Editing a nanobody against a RelE/StbE family toxin

The target is a type II toxin-antitoxin system mRNA interferase toxin of the RelE/StbE family, from Pseudomonadota.

Target sequence: MQEIRYTSRFKLSAGTIWSFAKKIDKLLMDAVSLLAVDEALPRSYFDHELTGEWKDFRDCHLRPDLILIYRKPDDNRLELVRLGSHSEIGF

Starting nanobody, numbered sequentially along the chain: QVQLQESGGGLVQAGGSLRLSCAASGRTSSIQITGWFRKAPGKEREFVAAIVWMIDRIYYADSVKGRFAFSRDNAKNTVYLQMNSLKPEDTAVYYCVATALVTSDLDDPSKYQYWGQGTQVTVSS

A model of the two together, with the target as the first chain:
């Protein structure tokens, strides 16, 4: 189990989304549970590396327009960075 | 490396109330879920309530929804279970539980790494 950390941006974004969609709780927990033990996400998540200013970060889709941005600074840590729609994140 | 200490159990008449407390100490920053299970004689351990800290959401078993209220005092590393409208069926040893695992399987006792000693709640008719 990797050490899980949250950015303040993640907590703020998650708070906004959580007020509207209770089933997102399960989607997020299922994805994070796999990431925390370094298992592959299902292909439907479209998990991929980001580029440019987001170098070393990854993006996966909990839903078509609900994105989790995360990174693994080393083999022991998982950092949850952003959660939100494409427009909220600025993609 | 997390220790959980329950208090607040006792004997109460049906329709009464009790408040359980659970103080956590040790390396609590890694905890992802904190909650309550109960064990009655001849029954398996039963999920009662929990908070998932990542999303700050509280979940209840259907059998206690509307009667029990989970709360917390983060400054004291303490969670509470306010139990109202108690029934004889609520008689059990109540355990504070916690885990560093991320899981949506809140009602699975095997997912919880840390267990308190338990506190007895007895509801007389």
């Amino acid at each position: 189990m990797q050490e899980i950390r949250y950015t303040s941006r993640f907590k703020l974004s998650a708070g906004t989304i959580w007020s509207f969609a209770k089933k997102i709780d399960k989607l997020l927990m299922d994805a994070v549970s796999l990431l925390a033990v370094d298992e592959a996400l299902p292909r439907s998540y479209f998990d991929h590396e980001l580029t440019g200013e987001w170098k070393d970060f990854r993006d996966c889709h909990l839903r078509p327009d609900l994105i989790l941005i995360y990174r693994k600074p080393d083999d022991n840590r998982l950092e949850l960075v952003r959660l939100g729609s494409h427009s909220e994140i600025g993609f | 490396q997390v220790q959980l200490q329950e208090s607040g159990g006792g004997l109460v008449q049906a329709g009464g109330s009790l408040r359980l407390s659970c103080a956590a100490s040790g390396r609590t920053s890694s905890i992802q879920i904190t909650g309550w299970f109960r064990k009655a004689p001849g029954k398996e351990r039963e999920f009662v309530a929990a908070i998932v800290w990542m999303i700050d959401r509280i979940y209840y078993a259907d059998s206690v929804k509307g009667r029990f209220a989970f709360s917390r005092d983060n400054a004291k590393n303490t969670v509470y279970l306010q139990m109202n409208s108690l029934k004889p069926e609520d008689t059990a040893v109540y355990y504070c539980v916690a885990t560093a695992l991320v899981t949506s399987d809140l009602d699975d006792p095997s997912k919880y790494q840390y267990w308190g000693q338990g506190t007895q709640v007895t509801v007389s008719s």

All structures and binding outcomes here come from computational prediction, not from measurement.

1. V52M with I55L, both in the binder's CDR2, gives a poorer predicted binder than the starting design. Val52 originally rests against the target's Met29, and Ile55 against its Trp18 and Asp25. The variant has no reliable pose, so new contacts cannot be assigned.

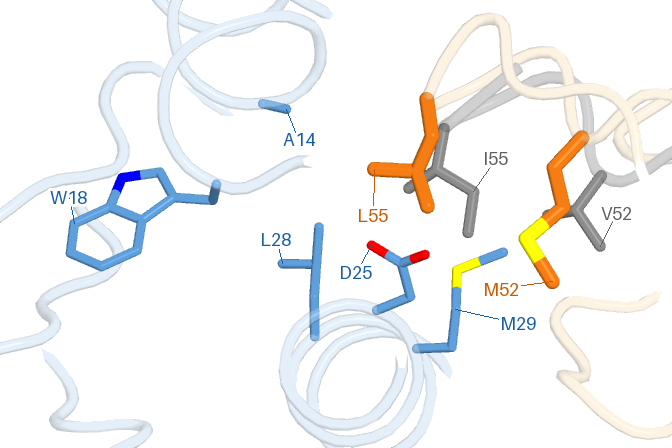
V52M and I55L near target Trp18, Asp25 and Met29, with old side chains gray, new ones orange and target residues blue. The close-ups each come from a single predicted structure, whose polar contacts are dashed; only those that persist from model to model count as bonds in the text.

2. With M54L alone, computed binding goes down. Met54, in CDR2, nestles among the target's Tyr6, Phe10, Leu28, Val32 and Leu80, and its backbone hydrogen-bonds to target Lys11. The leucine variant cannot be placed confidently. A shorter, branched side chain may fit this hydrophobic pocket less well than flexible methionine.

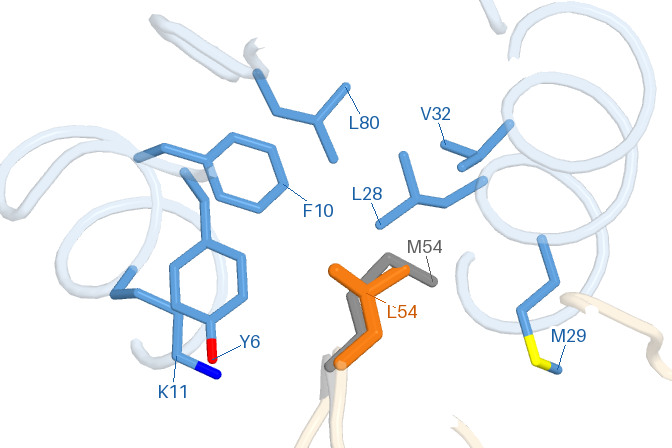
M54L among target Tyr6, Phe10, Leu28, Val32 and Leu80.

3. I55K with L101R is far inferior by the score. Lysine replaces the hydrophobic contact with target Trp18 and Asp25, while arginine replaces a CDR3 leucine that only grazes target Met1. Both add positive charge, but the pose is too uncertain to show where it goes.

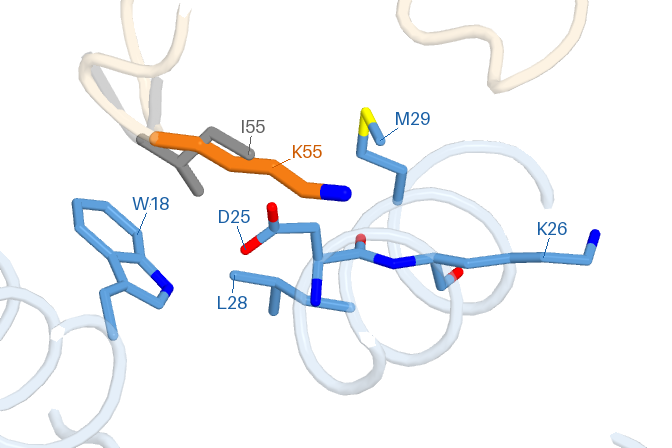
I55K, laid onto the earlier design's pose, near target Trp18 and Asp25.

4. Q32I with I55F is predicted to destabilize the complex greatly. Isoleucine cannot make the hydrogen bond from CDR1's Gln32 to target Tyr6, and phenylalanine adds bulk beside target Trp18 and Asp25. Either could matter, and no dependable pose emerges.

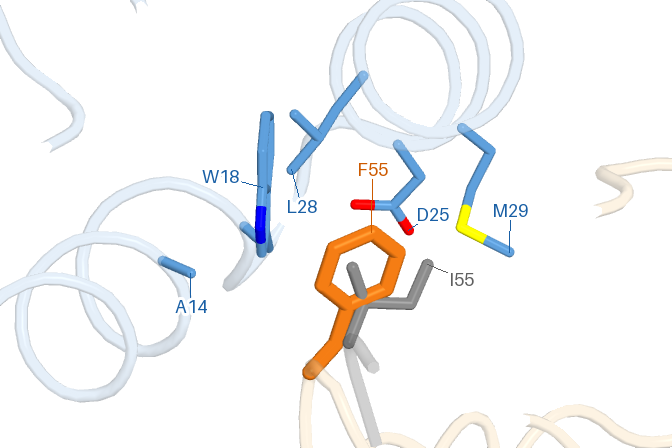
I55F beside target Trp18, Asp25 and Met29.

5. V52Y is expected to be a much stronger binder, and it becomes the running best. Like valine, tyrosine lies against target Met29, and its broad ring probably covers that sulfur-containing side chain better. Nearby, binder Ile55 picks up Met29 while Ser104 lets go of it, and binder Tyr59 reaches target Lys22.

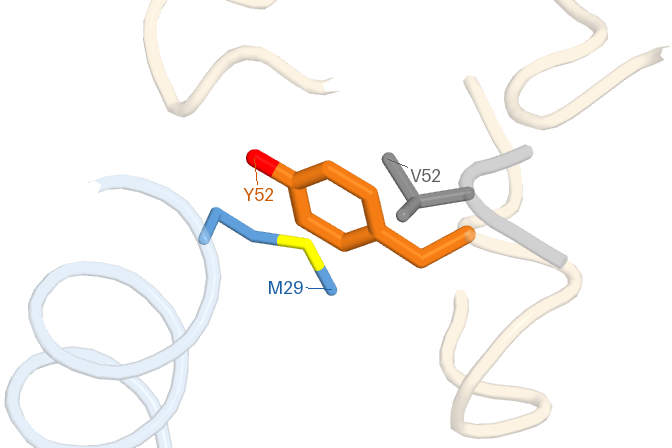
V52Y against target Met29.

6. Computed binding drops sharply with R57N and S104F. In the running best, Arg57 of CDR2 forms a salt bridge with target Asp25 and a hydrogen bond to the backbone of target Ala14. Ser104 of CDR3 touches target Lys26 and hydrogen-bonds to target Asp30. Asparagine lacks arginine's charge and reach, phenylalanine lacks serine's hydroxyl, and the variant's placement is uncertain.

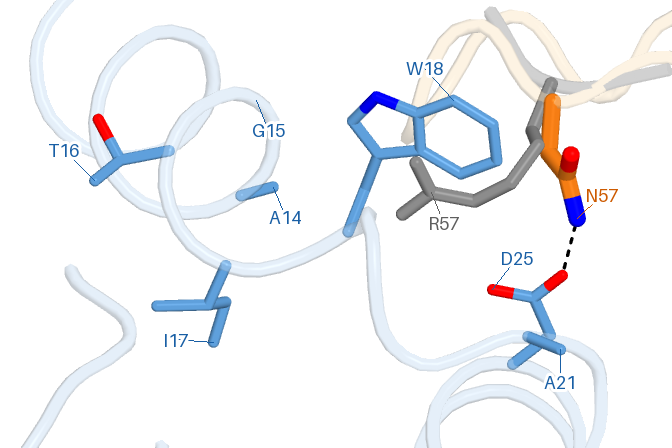
R57N near target Ala14, Ala21 and Asp25.

7. The CDR3 pair T103L and S104D makes a far poorer predicted binder. Thr103 only brushes target Met29, whereas Ser104 bonds to target Asp30. An aspartate there would plausibly repel Asp30, although no trustworthy pose confirms this and the leucine may contribute.

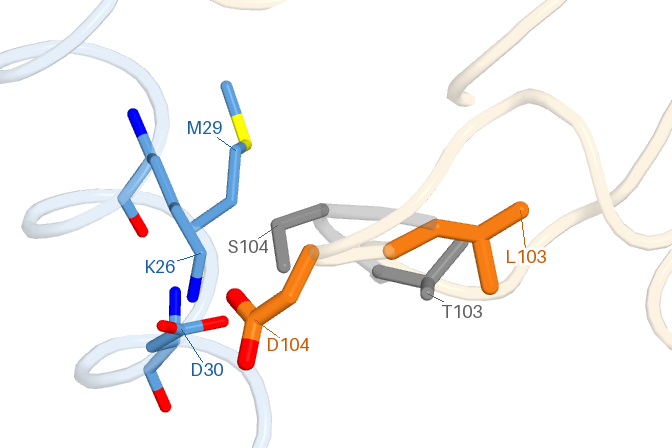
S104D and T103L, laid onto the earlier design's pose, near target Lys26, Met29 and Asp30.

8. R57L with T103I is expected to be a much weaker binder. Leucine's side chain can form neither the salt bridge to target Asp25 nor the hydrogen bond to target Ala14. Isoleucine alters only a marginal contact with target Met29, so losing arginine seems the likelier cause, though the pose is unresolved.

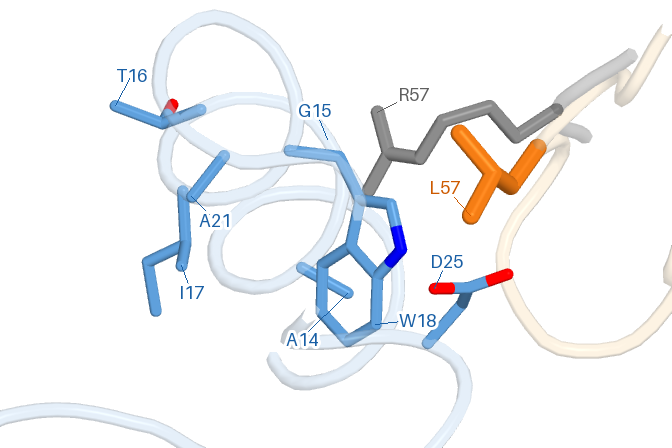
R57L near target Ala14 and Asp25.

9. M54L, now alongside Tyr52, is inferior to the running best by the score. Leucine keeps the backbone bond to target Lys11 and still meets the target's Tyr6, Phe10, Met29 and Leu80, but it loses Leu28 and Val32. This supports the idea that methionine fills the pocket more completely.

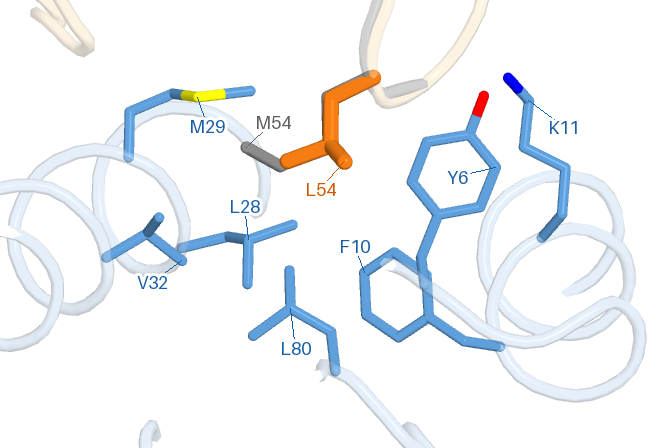
M54L in the target pocket formed by Tyr6, Phe10, Leu28, Met29, Val32 and Leu80.

10. I55T with L101R sends computed binding up, and both edits carry forward. Ile55 touches the target's Ala14, Asp25 and Met29, while the smaller threonine keeps only Ala14. Arg101 settles against target Met1, which leucine scarcely reached. Binder Tyr52, Arg57 and Val102 gain contacts with target Asp25, Ala21 and Ile4, respectively. Threonine may give its neighbors room, but neither edit is tested alone. L101R also appears in variant 3, which suggests that lysine was the problem there.

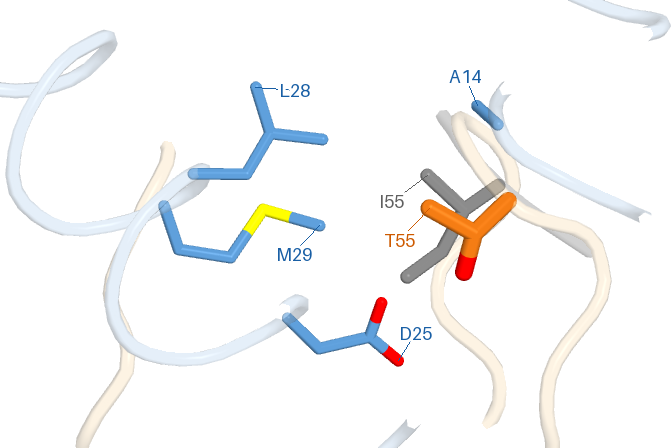
I55T near target Ala14, Asp25 and Met29.

11. Y52Q is predicted to destabilize the complex markedly. Tyrosine spans target Asp25 and Met29, whereas glutamine holds only Met29. Binder Tyr59, Arg101 and Val102 lose their packing against target Asp25, Met1 and Ile4, respectively. Binder Met54 regains a backbone bond to target Lys11, and Ser104 returns to target Met29, but these apparently cannot make up for the ring.

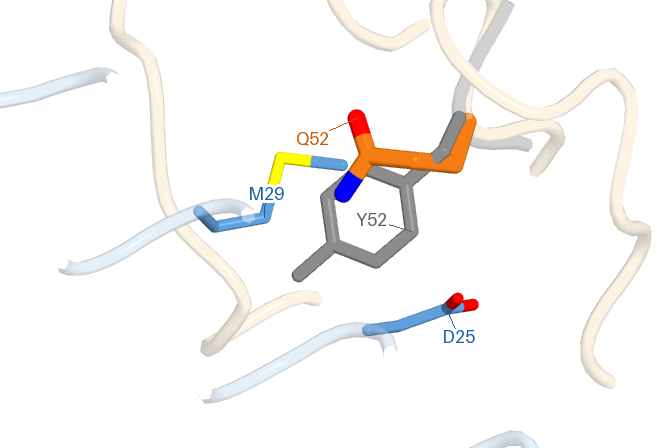
Y52Q beside target Asp25 and Met29.

12. Y52M yields a poorer predicted binder. Methionine retains both target Asp25 and Met29, yet binder Tyr59, Arg101 and Val102 lose the same contacts as with glutamine. Met54 again recovers its backbone bond, and Val102 picks up target Met1. The milder loss suggests that hydrophobic bulk partly substitutes for tyrosine, while a rigid ring better supports the surrounding interface.

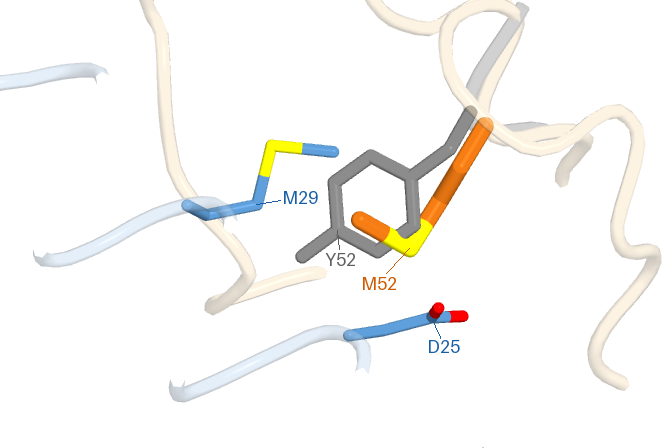
Y52M beside target Asp25 and Met29.

13. By the score, Q32G with T55Y is far inferior. Gln32 is now only lightly in contact with target Ile4 and Tyr6, and Thr55 sits against target Ala14. Glycine may loosen CDR1, and tyrosine may crowd the space that threonine fits. Without a credible pose, both remain conjecture.

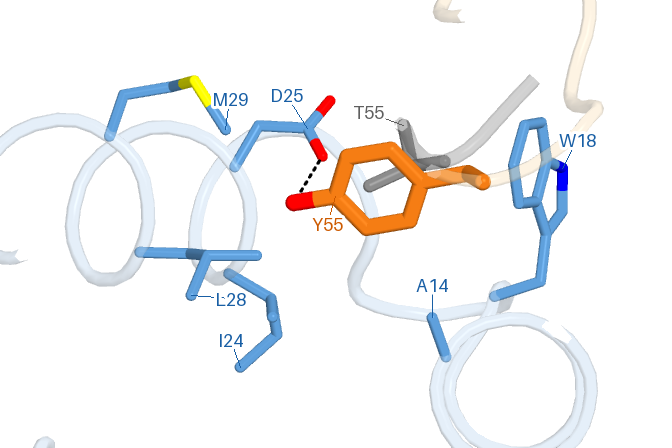
T55Y near target Ala14, Trp18 and Asp25.

14. W53K with V102A leaves computed binding about the same, so the running best stands. Position 53 in CDR2 bonds to target Lys11 through its backbone, which lysine preserves. Alanine keeps target Val32 and Ser33 but gives up Ile4 and Met29. Binder Gln32 gains a hydrogen bond to the backbone of target Ile4, while framework Arg72 comes close to the like-charged target Lys11. Gains and losses may cancel, and the tryptophan ring appears dispensable.

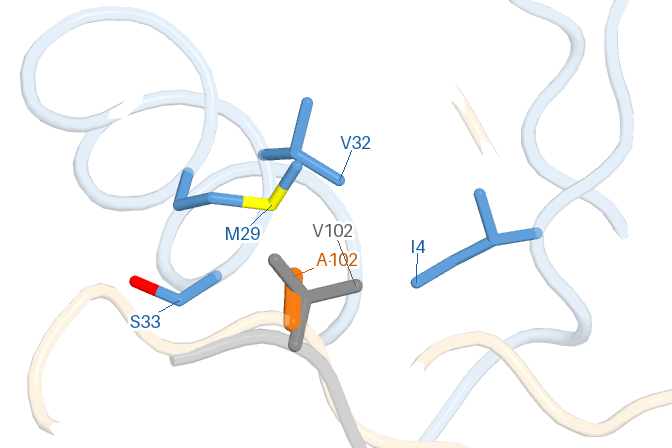
V102A near target Ile4, Met29, Val32 and Ser33.

15. Combining M54N and S104Y gives a far poorer predicted binder. Short, polar asparagine replaces the methionine in the target's hydrophobic pocket, and bulky tyrosine replaces the serine bonded to target Asp30. Either could be disruptive, and the prediction settles on no firm pose.

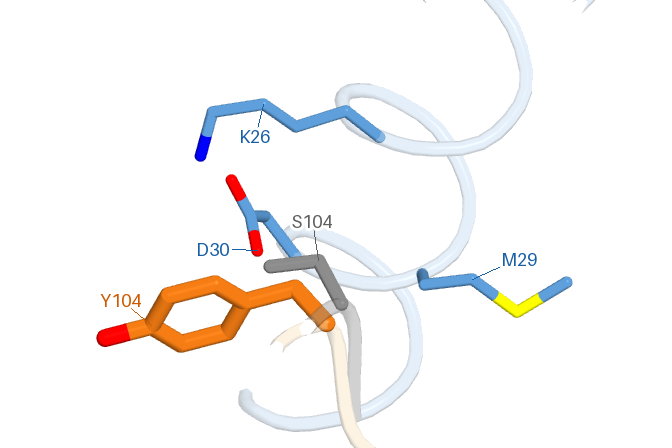
S104Y, laid onto the earlier design's pose, near target Lys26 and Asp30.

16. W53D with A100Y is predicted to stabilize the complex, and both edits are kept. Asp53 preserves the backbone bond to target Lys11 and adds a salt bridge to it, plus a hydrogen bond to target Tyr6. Tyr100 in CDR3, like alanine, hardly meets target Met1. Binder Ser30 gains a hydrogen bond to target Glu3, though Tyr52 loses target Asp25 and Arg72 approaches target Lys11. The contacts point to aspartate as the likely contributor, but no variant isolates it.

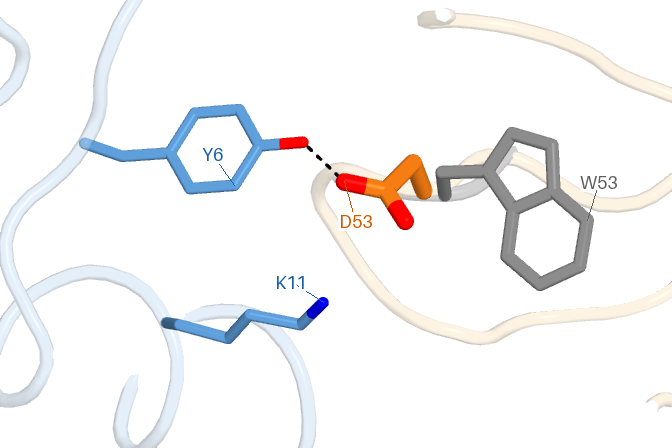
W53D beside target Tyr6 and Lys11.

Variant 16 is the best overall. It carries V52Y, W53D, I55T, A100Y and L101R, has a confidently modelled interface, and is expected to be a much stronger binder than the starting design.

Final sequence: QVQLQESGGGLVQAGGSLRLSCAASGRTSSIQITGWFRKAPGKEREFVAAIYDMTDRIYYADSVKGRFAFSRDNAKNTVYLQMNSLKPEDTAVYYCVATYRVTSDLDDPSKYQYWGQGTQVTVSS

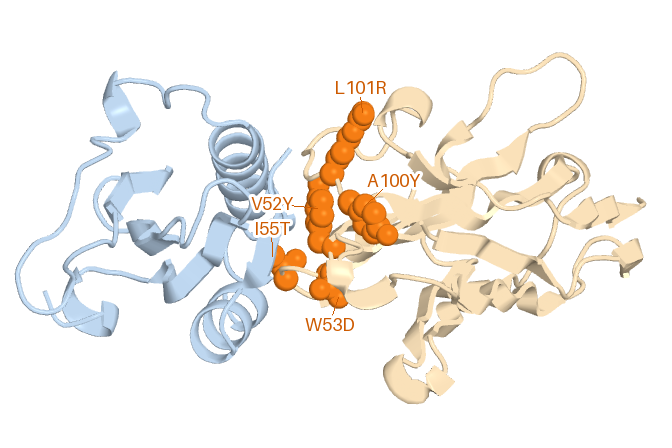
The whole final complex, with the target pale blue, the binder pale orange and side chains that differ from the start as orange spheres.

Against this target, the predictions favor a hydrophobic center supplied mainly by CDR2. The clearest preferences, from single edits, are methionine at binder position 54, filling the pocket around target Phe10, Leu28 and Val32, and tyrosine at 52, covering target Met29. Leucine at 54 and glutamine or methionine at 52 are best avoided.

Around that center, the predictions favor complementary polar groups, although this evidence comes from paired edits. An acidic residue at binder position 53 joins Asp56 in pairing with target Lys11. Arg57 and Tyr59 engage target Asp25, and a small hydroxyl side chain at 104 suits target Asp30. Threonine fits at 55, while Arg101 and Val102 cover the edge at target Met1 and Ile4. Variants that remove the charge at 57, put aromatic or acidic groups at 104, or place long or bulky residues at 55 all lower computed binding.